The target is a baseplate wedge protein from unclassified Cleopatravirinae.

Target sequence: MMKICSKCKVPQDEANFHKSSSWCKLCKSLKYRAEYKSAPLSERPSRNIERERELNTARTKKHAKLNPKKRAARVAVRGMIPPVRCMGCCLEKKLEAHHDDYNKPKVVRWLCKECHTSWHMNNTPIE

Starting minibinder: MIRKFNAYILDENGRPIMQIMDIEADVEPDDEGKIIEYEGKRYLVEELKFDYPPPVIVLRELQ

In silico complex, binder last:
């Protein structure tokens, strides 16, 4: 039986909810994690963070320059609230916005990195 | 009244497969169970939540 989580707004199996809860188990977990979030990022080595940021920025700029529709689709998803579970494997993971068709920027599948990579290995987005 | 919804699309087995933001549908709060058409495909309106901005609609693919 499907139930919409009041926090993430994604319909999910009732097994993903605690008894009498309107928030799915993952959203409750993220609420507690957010409450403990106040310190950890400031404790990371700053030199490693800067190097990782520089590498990611260069890849992002290269992709944006080569694929204008792809960049526009990524901008369109910035206001959307992602669900907590991958729409490919249903596992709780960090999710990426995926477009089957970059001409439809409001039509999104939220996939973990593994499912997103697998899709691209077997498919080509419509441009 | 035609409204814009944040739509979640389920396959025939009830698994979420897609999100479509700003889907336009002429659906009232008591229309759970209604069958609608979107882009040539038929969907069951499985759930409606009008107390969210934007309202949420859950659509299950038929056959």

All structures and binding effects described here were computed, not observed.

## Trial 1

The binder, serving as the template, received Asp22Glu + Glu47Trp + Tyr52Trp. Asp22 formed a salt bridge with target Lys106, while the other two made no steady contact. The predicted consequence was weaker binding. No reliable pose emerged, so the cause was uncertain, though the longer glutamate may have fitted the lysine less well.

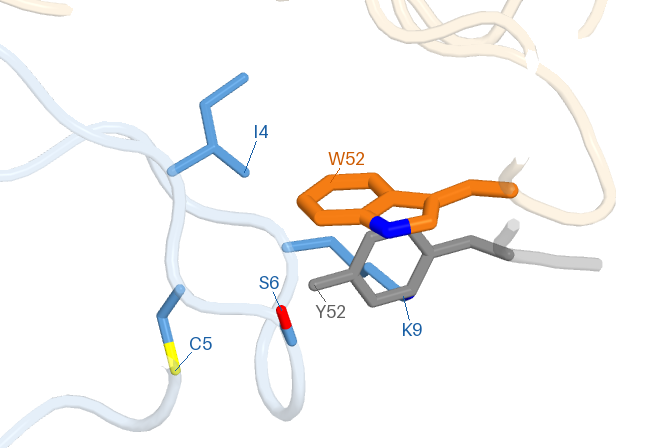
Tyr52Trp near target Ile4 and Lys9, with the old side chain gray, the new one orange and target residues blue. Only one of the repeated predictions is pictured each time, with dashes for its possible hydrogen bonds; the text goes by what most predictions agree on, which may be fewer bonds.

## Trial 2

Ile20Leu + Glu46Asp + Glu47Asp changed a strand 2 residue lying against target Val107 and two noncontacting glutamates in strand 4. Against the target, the variant was predicted to perform far worse than the template. Its placement was unresolved. Leucine lacks isoleucine's strand-favoring β-branch, and aspartate suits strands poorly, so either could have contributed.

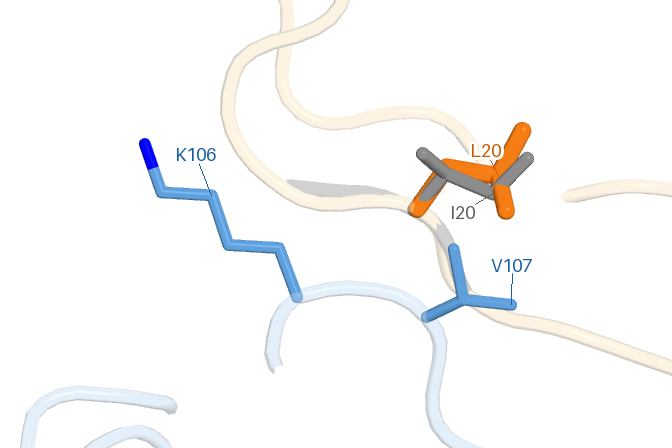
Ile20Leu, overlaid on the template's pose, with target Lys106 and Val107.

## Trial 3

Arg15Lys + Glu39Asp + Tyr52Phe involved three loop residues. Arg15 grazed target Cys90, Glu39 paired with target Lys104, and Tyr52 had no regular partner. Set against the template, predicted binding was about the same. Lys15 rested on Cys90 and hydrogen-bonded to the backbone of target Gly88, while Asp39 scarcely reached Lys104. Gain and loss may have cancelled.

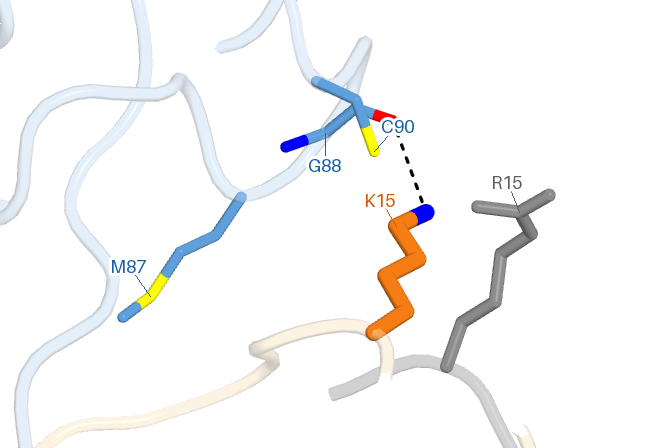
Arg15Lys beside target Met87, Gly88 and Cys90.

## Trial 4

In Arg15Leu + Ile17Phe + Met18Gln + Glu46Asp, the main contact belonged to Met18, which lay across target Val107 and Arg109. Arg15 and Ile17 touched the target only lightly, and Glu46 had no steady contact. Swapped into the template, these changes impaired modelled binding. The pose was uncertain, but polar glutamine plausibly covered the valine less well than methionine.

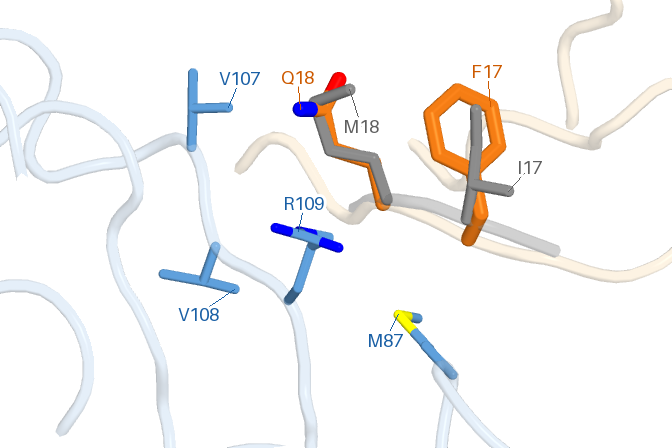
Met18Gln and Ile17Phe with target Met87, Val107 and Arg109.

## Trial 5

Arg15Met + Glu39Leu + Lys49Pro + Val58Gln replaced the arginine near target Cys90, the acidic partner of target Lys104 and two noncontacting strand residues. Predicted binding roughly paralleled the template's. In a shifted pose, Met15 met target Met87 and Cys90, binder Tyr8 settled on Met87, and Leu39 leaned on Lys104. Binder Asp22 also lost its salt bridge, so nonpolar packing apparently compensated for lost charge pairs.

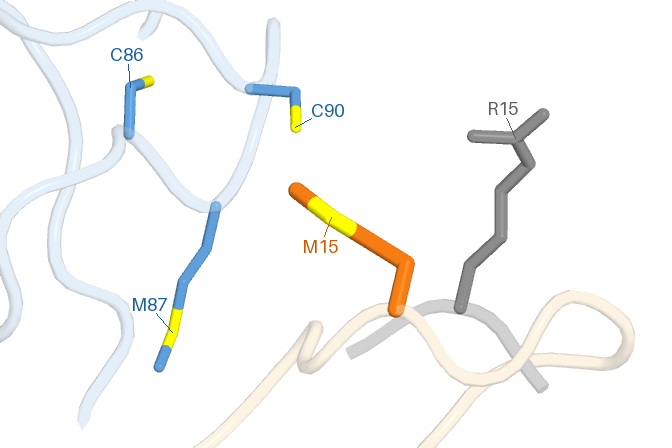
Arg15Met with target Met87 and Cys90, the old binder overlaid on the new pose.

## Trial 6

Gly14Val + Pro16Lys + Gln19Arg + Glu47Lys included a central residue. Gln19 touched target Met80, paired its backbone with target Val108 and hydrogen-bonded to target Trp110. Pro16 brushed target Met87, and the others lacked steady contacts. Predicted engagement waned sharply, with no dependable pose. Arginine may have been a poor fit for the glutamine's site, or losing glycine and proline may have distorted the preceding loop.

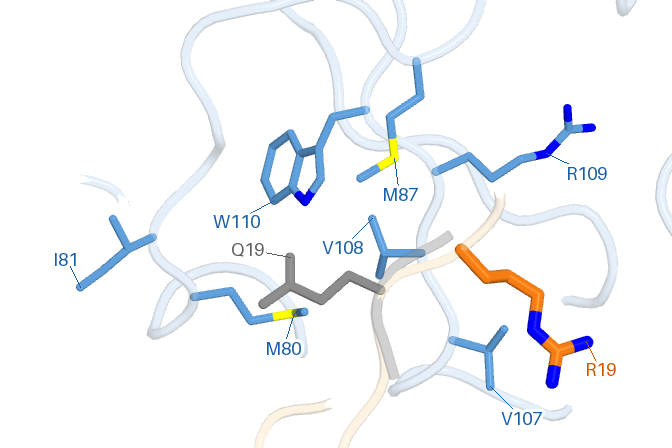
Gln19Arg, overlaid on the template's pose, with target Met80, Val108 and Trp110.

## Trial 7

Tyr8Ile + Pro16Tyr + Ile20Ala altered two residues grazing target Met87, along with the isoleucine on target Val107. The computed consequence was much weaker binding. The variant could not be placed confidently. Alanine, small and unbranched, would probably have left Val107 poorly covered.

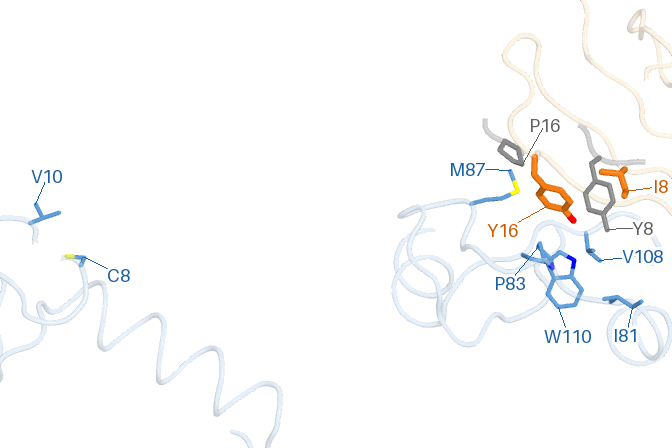
Pro16Tyr and Tyr8Ile near target Ile81, Met87 and Trp110.

## Trial 8

Tyr8Thr + Asp22Glu + Glu39Val + Lys49Leu changed the binder's partners for target Lys106 and Lys104, a tyrosine skimming target Ile81 and Met87, and noncontacting Lys49. The variant was predicted to perform worse than the template. Its pose was unclear. Disturbing both salt bridges, perhaps without the compensating packing of trial 5, could explain the loss.

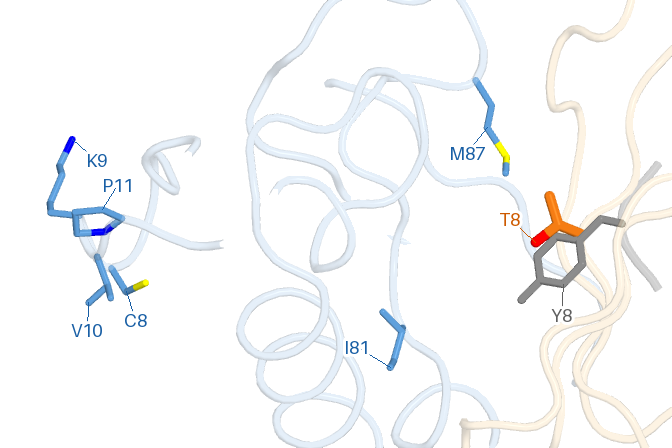
Tyr8Thr near target Val10, Ile81 and Met87.

## Trial 9

Leu10Gln + Met18Gly + Glu46Lys replaced the methionine on target Val107 and Arg109, plus two residues without steady contacts. Compared with the template, modelled binding was far inferior. No trustworthy pose was found. Glycine would both remove the packing side chain and loosen the strand that pairs with the target.

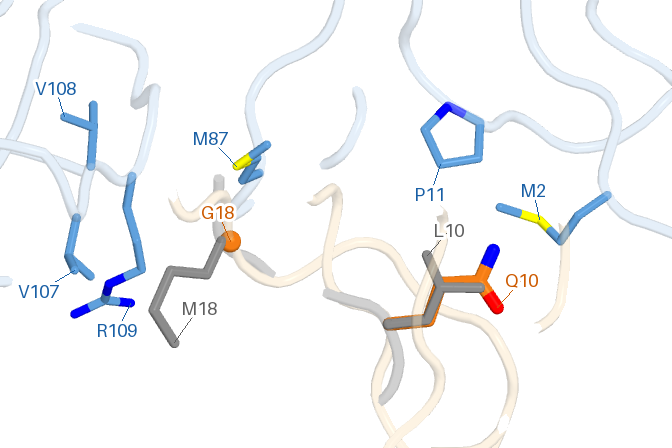
Met18Gly and Leu10Gln, overlaid on the template's pose, with target Met87, Val107 and Arg109.

## Trial 10

Met18Glu + Asp22Trp + Tyr52Gln changed the residues facing target Val107 and Lys106, and the noncontacting loop tyrosine. Introduced into the template, they reduced predicted binding and left the pose unsettled. Glutamate might have paired with target Arg109, but this further loss hinted that position 18 needed a nonpolar side chain. Tryptophan also removed the charge opposite Lys106.

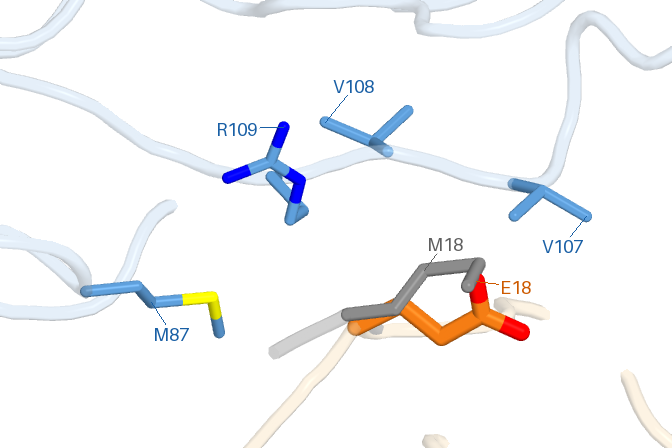
Met18Glu facing target Val107 and Arg109.

## Trial 11

In Ile17Glu + Gln19Leu + Glu39Leu, Ile17 had skimmed target Met87 and Arg109, Gln19 had hydrogen-bonded to target Trp110, and Glu39 had paired with target Lys104. Predicted binding fell far short of the template's, with no convincing pose. Leu39 had been tolerated in trial 5, which cast suspicion on the strand changes, especially since leucine cannot make glutamine's side-chain hydrogen bond.

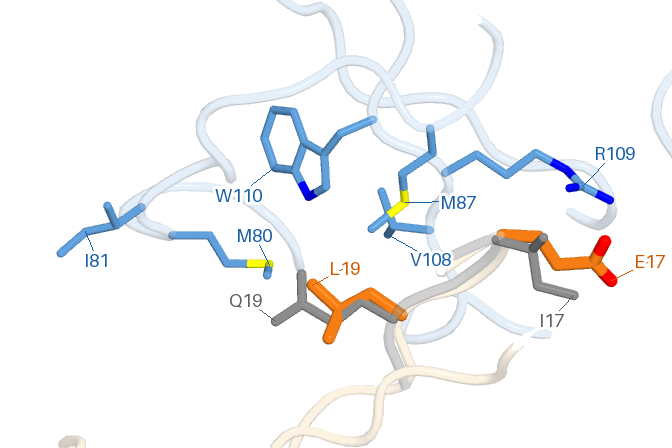
Gln19Leu and Ile17Glu with target Met80, Arg109 and Trp110.

## Trial 12

Arg15Ser + Glu47Ala + Val56Ala shortened three side chains, of which only Arg15 reached the target, lightly, at Cys90. Computed engagement waned. No pose was well defined, and the original contacts offered little explanation.

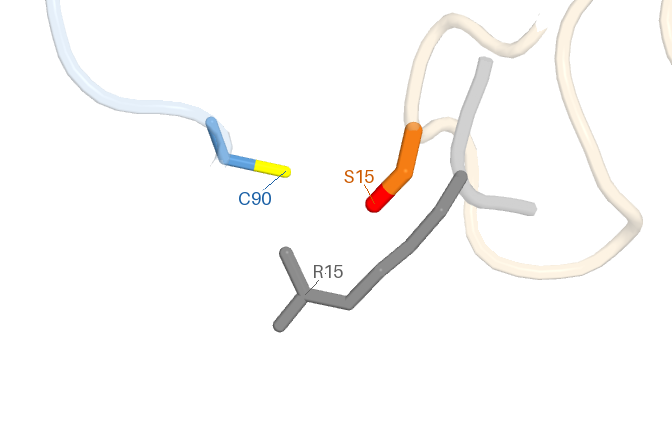
Arg15Ser near target Cys90.

## Trial 13

Tyr8Phe + Leu10Ser + Ile17Trp + Glu47Lys changed Tyr8 and Ile17, both glancing off target Met87, and two noncontacting residues. The predicted consequence was greatly weakened binding, without a reliable pose. Such slight contacts hardly accounted for it, though serine at position 10 might have undermined the binder's own sheet.

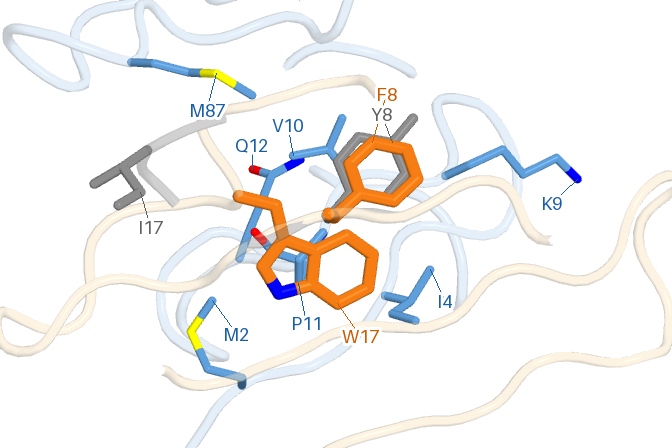
Tyr8Phe and Ile17Trp, overlaid on the template's pose, with target Val10, Pro11 and Met87.

## Trial 14

Glu39Arg + Glu47Asp + Val58Thr reversed the charge opposite target Lys104 and altered two strand residues without steady contacts. The variant was expected to bind less well than the template. Its placement remained doubtful, but repulsion between arginine and lysine was a reasonable suspect.

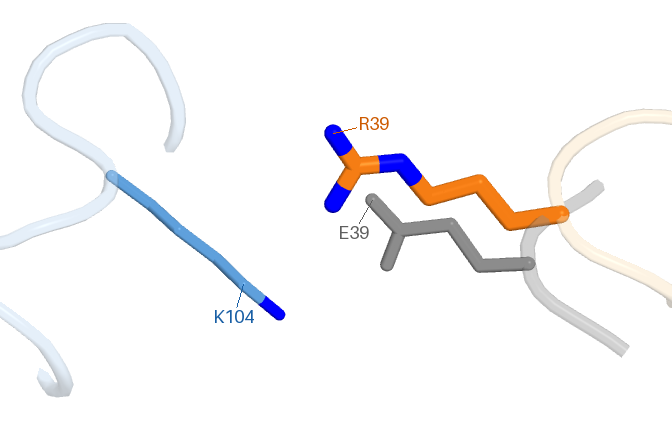
Glu39Arg opposite target Lys104.

## Trial 15

Among Met21Val + Glu47Phe + Tyr52Asn + Val56Glu, only Met21 had held a steady contact, lying on target Met80 and Lys106 and bonding backbone to backbone with the latter. Set against the template, predicted binding was inferior, and the pose indeterminate. Valine could keep the backbone bond but probably lacked methionine's reach.

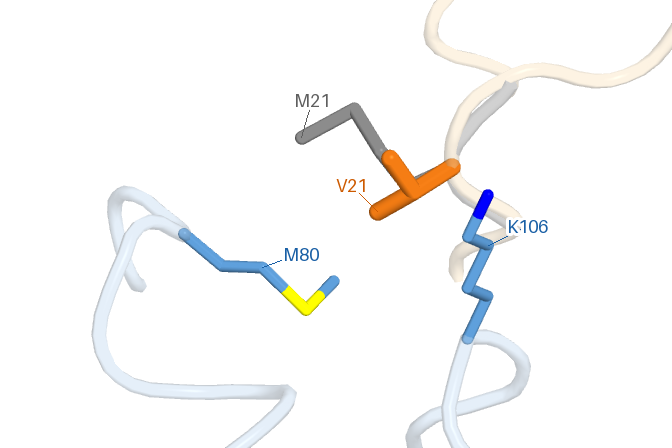
Met21Val, overlaid on the template's pose, with target Met80 and Lys106.

## Trial 16

Ile20Val + Tyr38Trp + Glu47Gln trimmed the residue on target Val107 and changed two without steady contacts, including Tyr38 in strand 3. Swapped in, these changes boosted predicted binding, and the variant became the template. Val20 kept its contact, Trp38 joined it on Val107, and Gln47 touched target Ile4. The larger indole probably extended the nonpolar cover, although no change was tested alone.

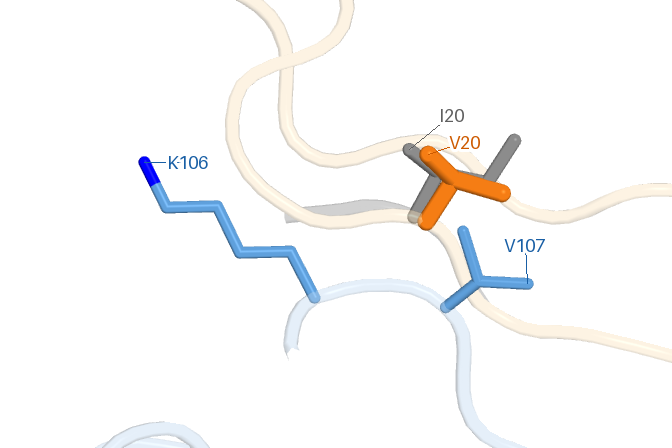
Ile20Val with target Lys106 and Val107.

## Trial 17

Arg15His + Val20Ile + Val58Met changed residues that now rested on target Cys90, Val107 and Pro11, respectively. The variant outperformed the template in predicted binding and replaced it. His15 and Ile20 kept their partners, while Met58 lost its contact. The pose shifted, taking binder Tyr8 from target Val10 and Pro11 onto Met87, and binder Lys49 off target Ile4. Contacts near the target's N-terminus thus seemed dispensable.

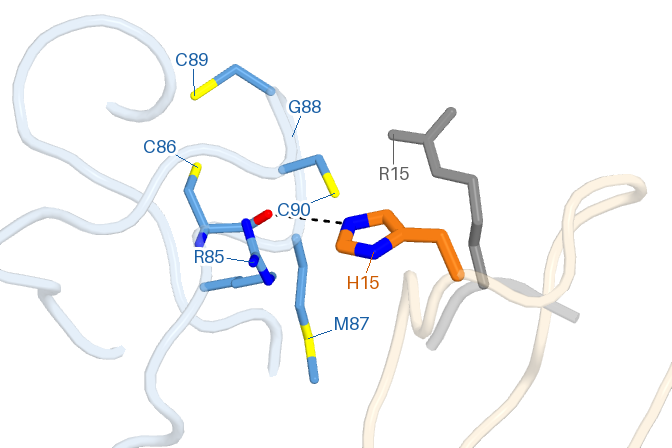
Arg15His beside target Met87, Gly88 and Cys90.

## Trial 18

In Asn6Arg + Ile23Leu + Glu39Asp + Gln47Glu, only Glu39 had a steady partner, target Lys104. Predicted engagement intensified, and this became the template. Arg6 lay against target Ile81, and Asp39 kept the salt bridge. With another shift in pose, binder Gln19 hydrogen-bonded to the Ile81 backbone and packed against target Trp110, while binder Met21 reached target Gly79. Binder Asp22 lost its packing on target Lys106 but kept the charge pair. Closer seating around Ile81 may explain the gain.

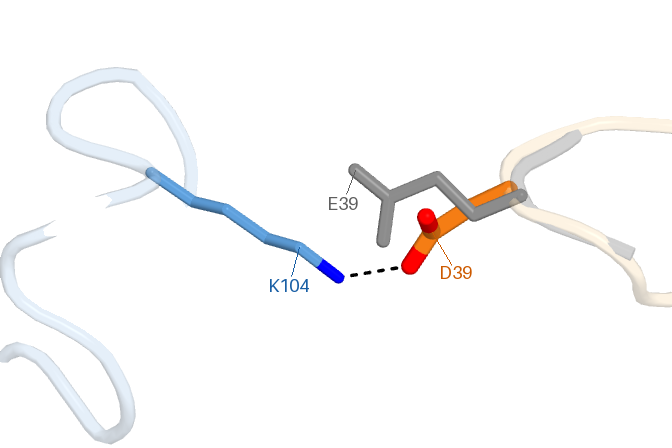
Glu39Asp with target Lys104, the old binder overlaid on the new pose.

## Trial 19

Asp22Gln + Glu46Met + Met58Glu neutralized the partner of target Lys106 and changed two noncontacting residues. The predicted consequence was much weaker binding, so the template stood. Gln22 made only a hydrogen bond to Lys106, and binder Met21 slipped off target Gly79 as the pose moved. The lost charge probably mattered, but trial 5 had tolerated losing this bridge, so the other changes may have contributed.

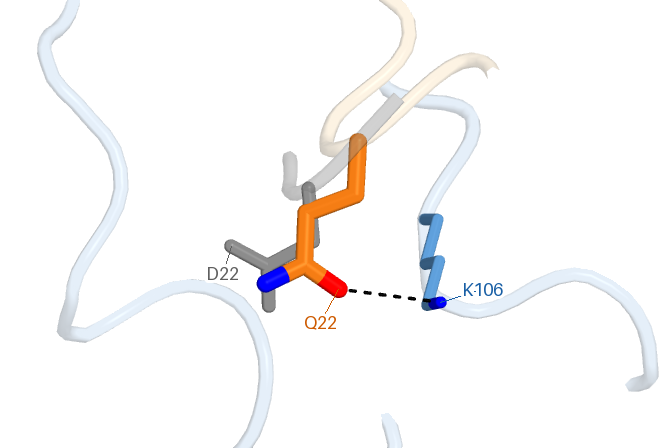
Asp22Gln opposite target Lys106.

## What the predictions favor

The best design came from trial 18, with a confidently modelled interface and far better predicted binding than the start. It retained Asn6Arg + Arg15His + Ile23Leu + Tyr38Trp + Glu39Asp + Val58Met.

Final sequence: MIRKFRAYILDENGHPIMQIMDLEADVEPDDEGKIIEWDGKRYLVEELKFDYPPPVIMLRELQ

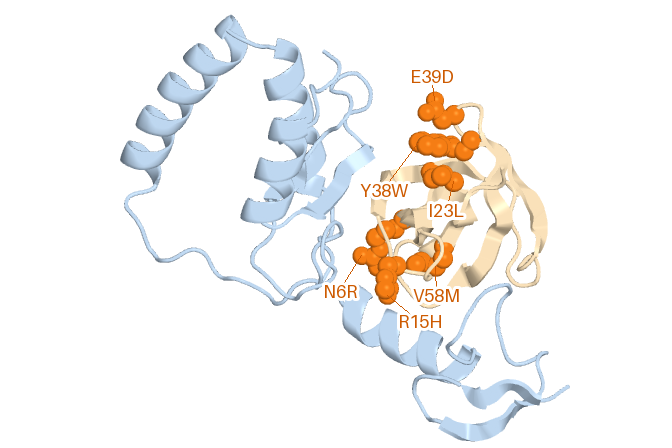
The final complex, target pale blue and binder pale orange, with side chains that differ from the start as orange spheres.

The predictions favored a binder whose second strand paired, through the backbones of residues 17, 19 and 21, with target Lys106 to Arg109. Target Val107 was best covered by nonpolar side chains: Met18, a β-branched isoleucine or valine at 20, and Trp38. Binder Gln19 supplied hydrogen bonds to target Ile81 and Trp110, and Met21 the reach to target Gly79 and Met80. At the edges, binder Arg6, Tyr8 and His15 rested on target Ile81, Met87 and Cys90, respectively. Aspartate at 22 and an acid at 39 complemented target Lys106 and Lys104, though neither bridge was indispensable.

Since every trial combined changes, the cautions remain inferences. The predictions argued against polar residues or glycine at 18, leucine or alanine at 20, replacing Gln19, Met21 or Asp22, and a positive charge at 39.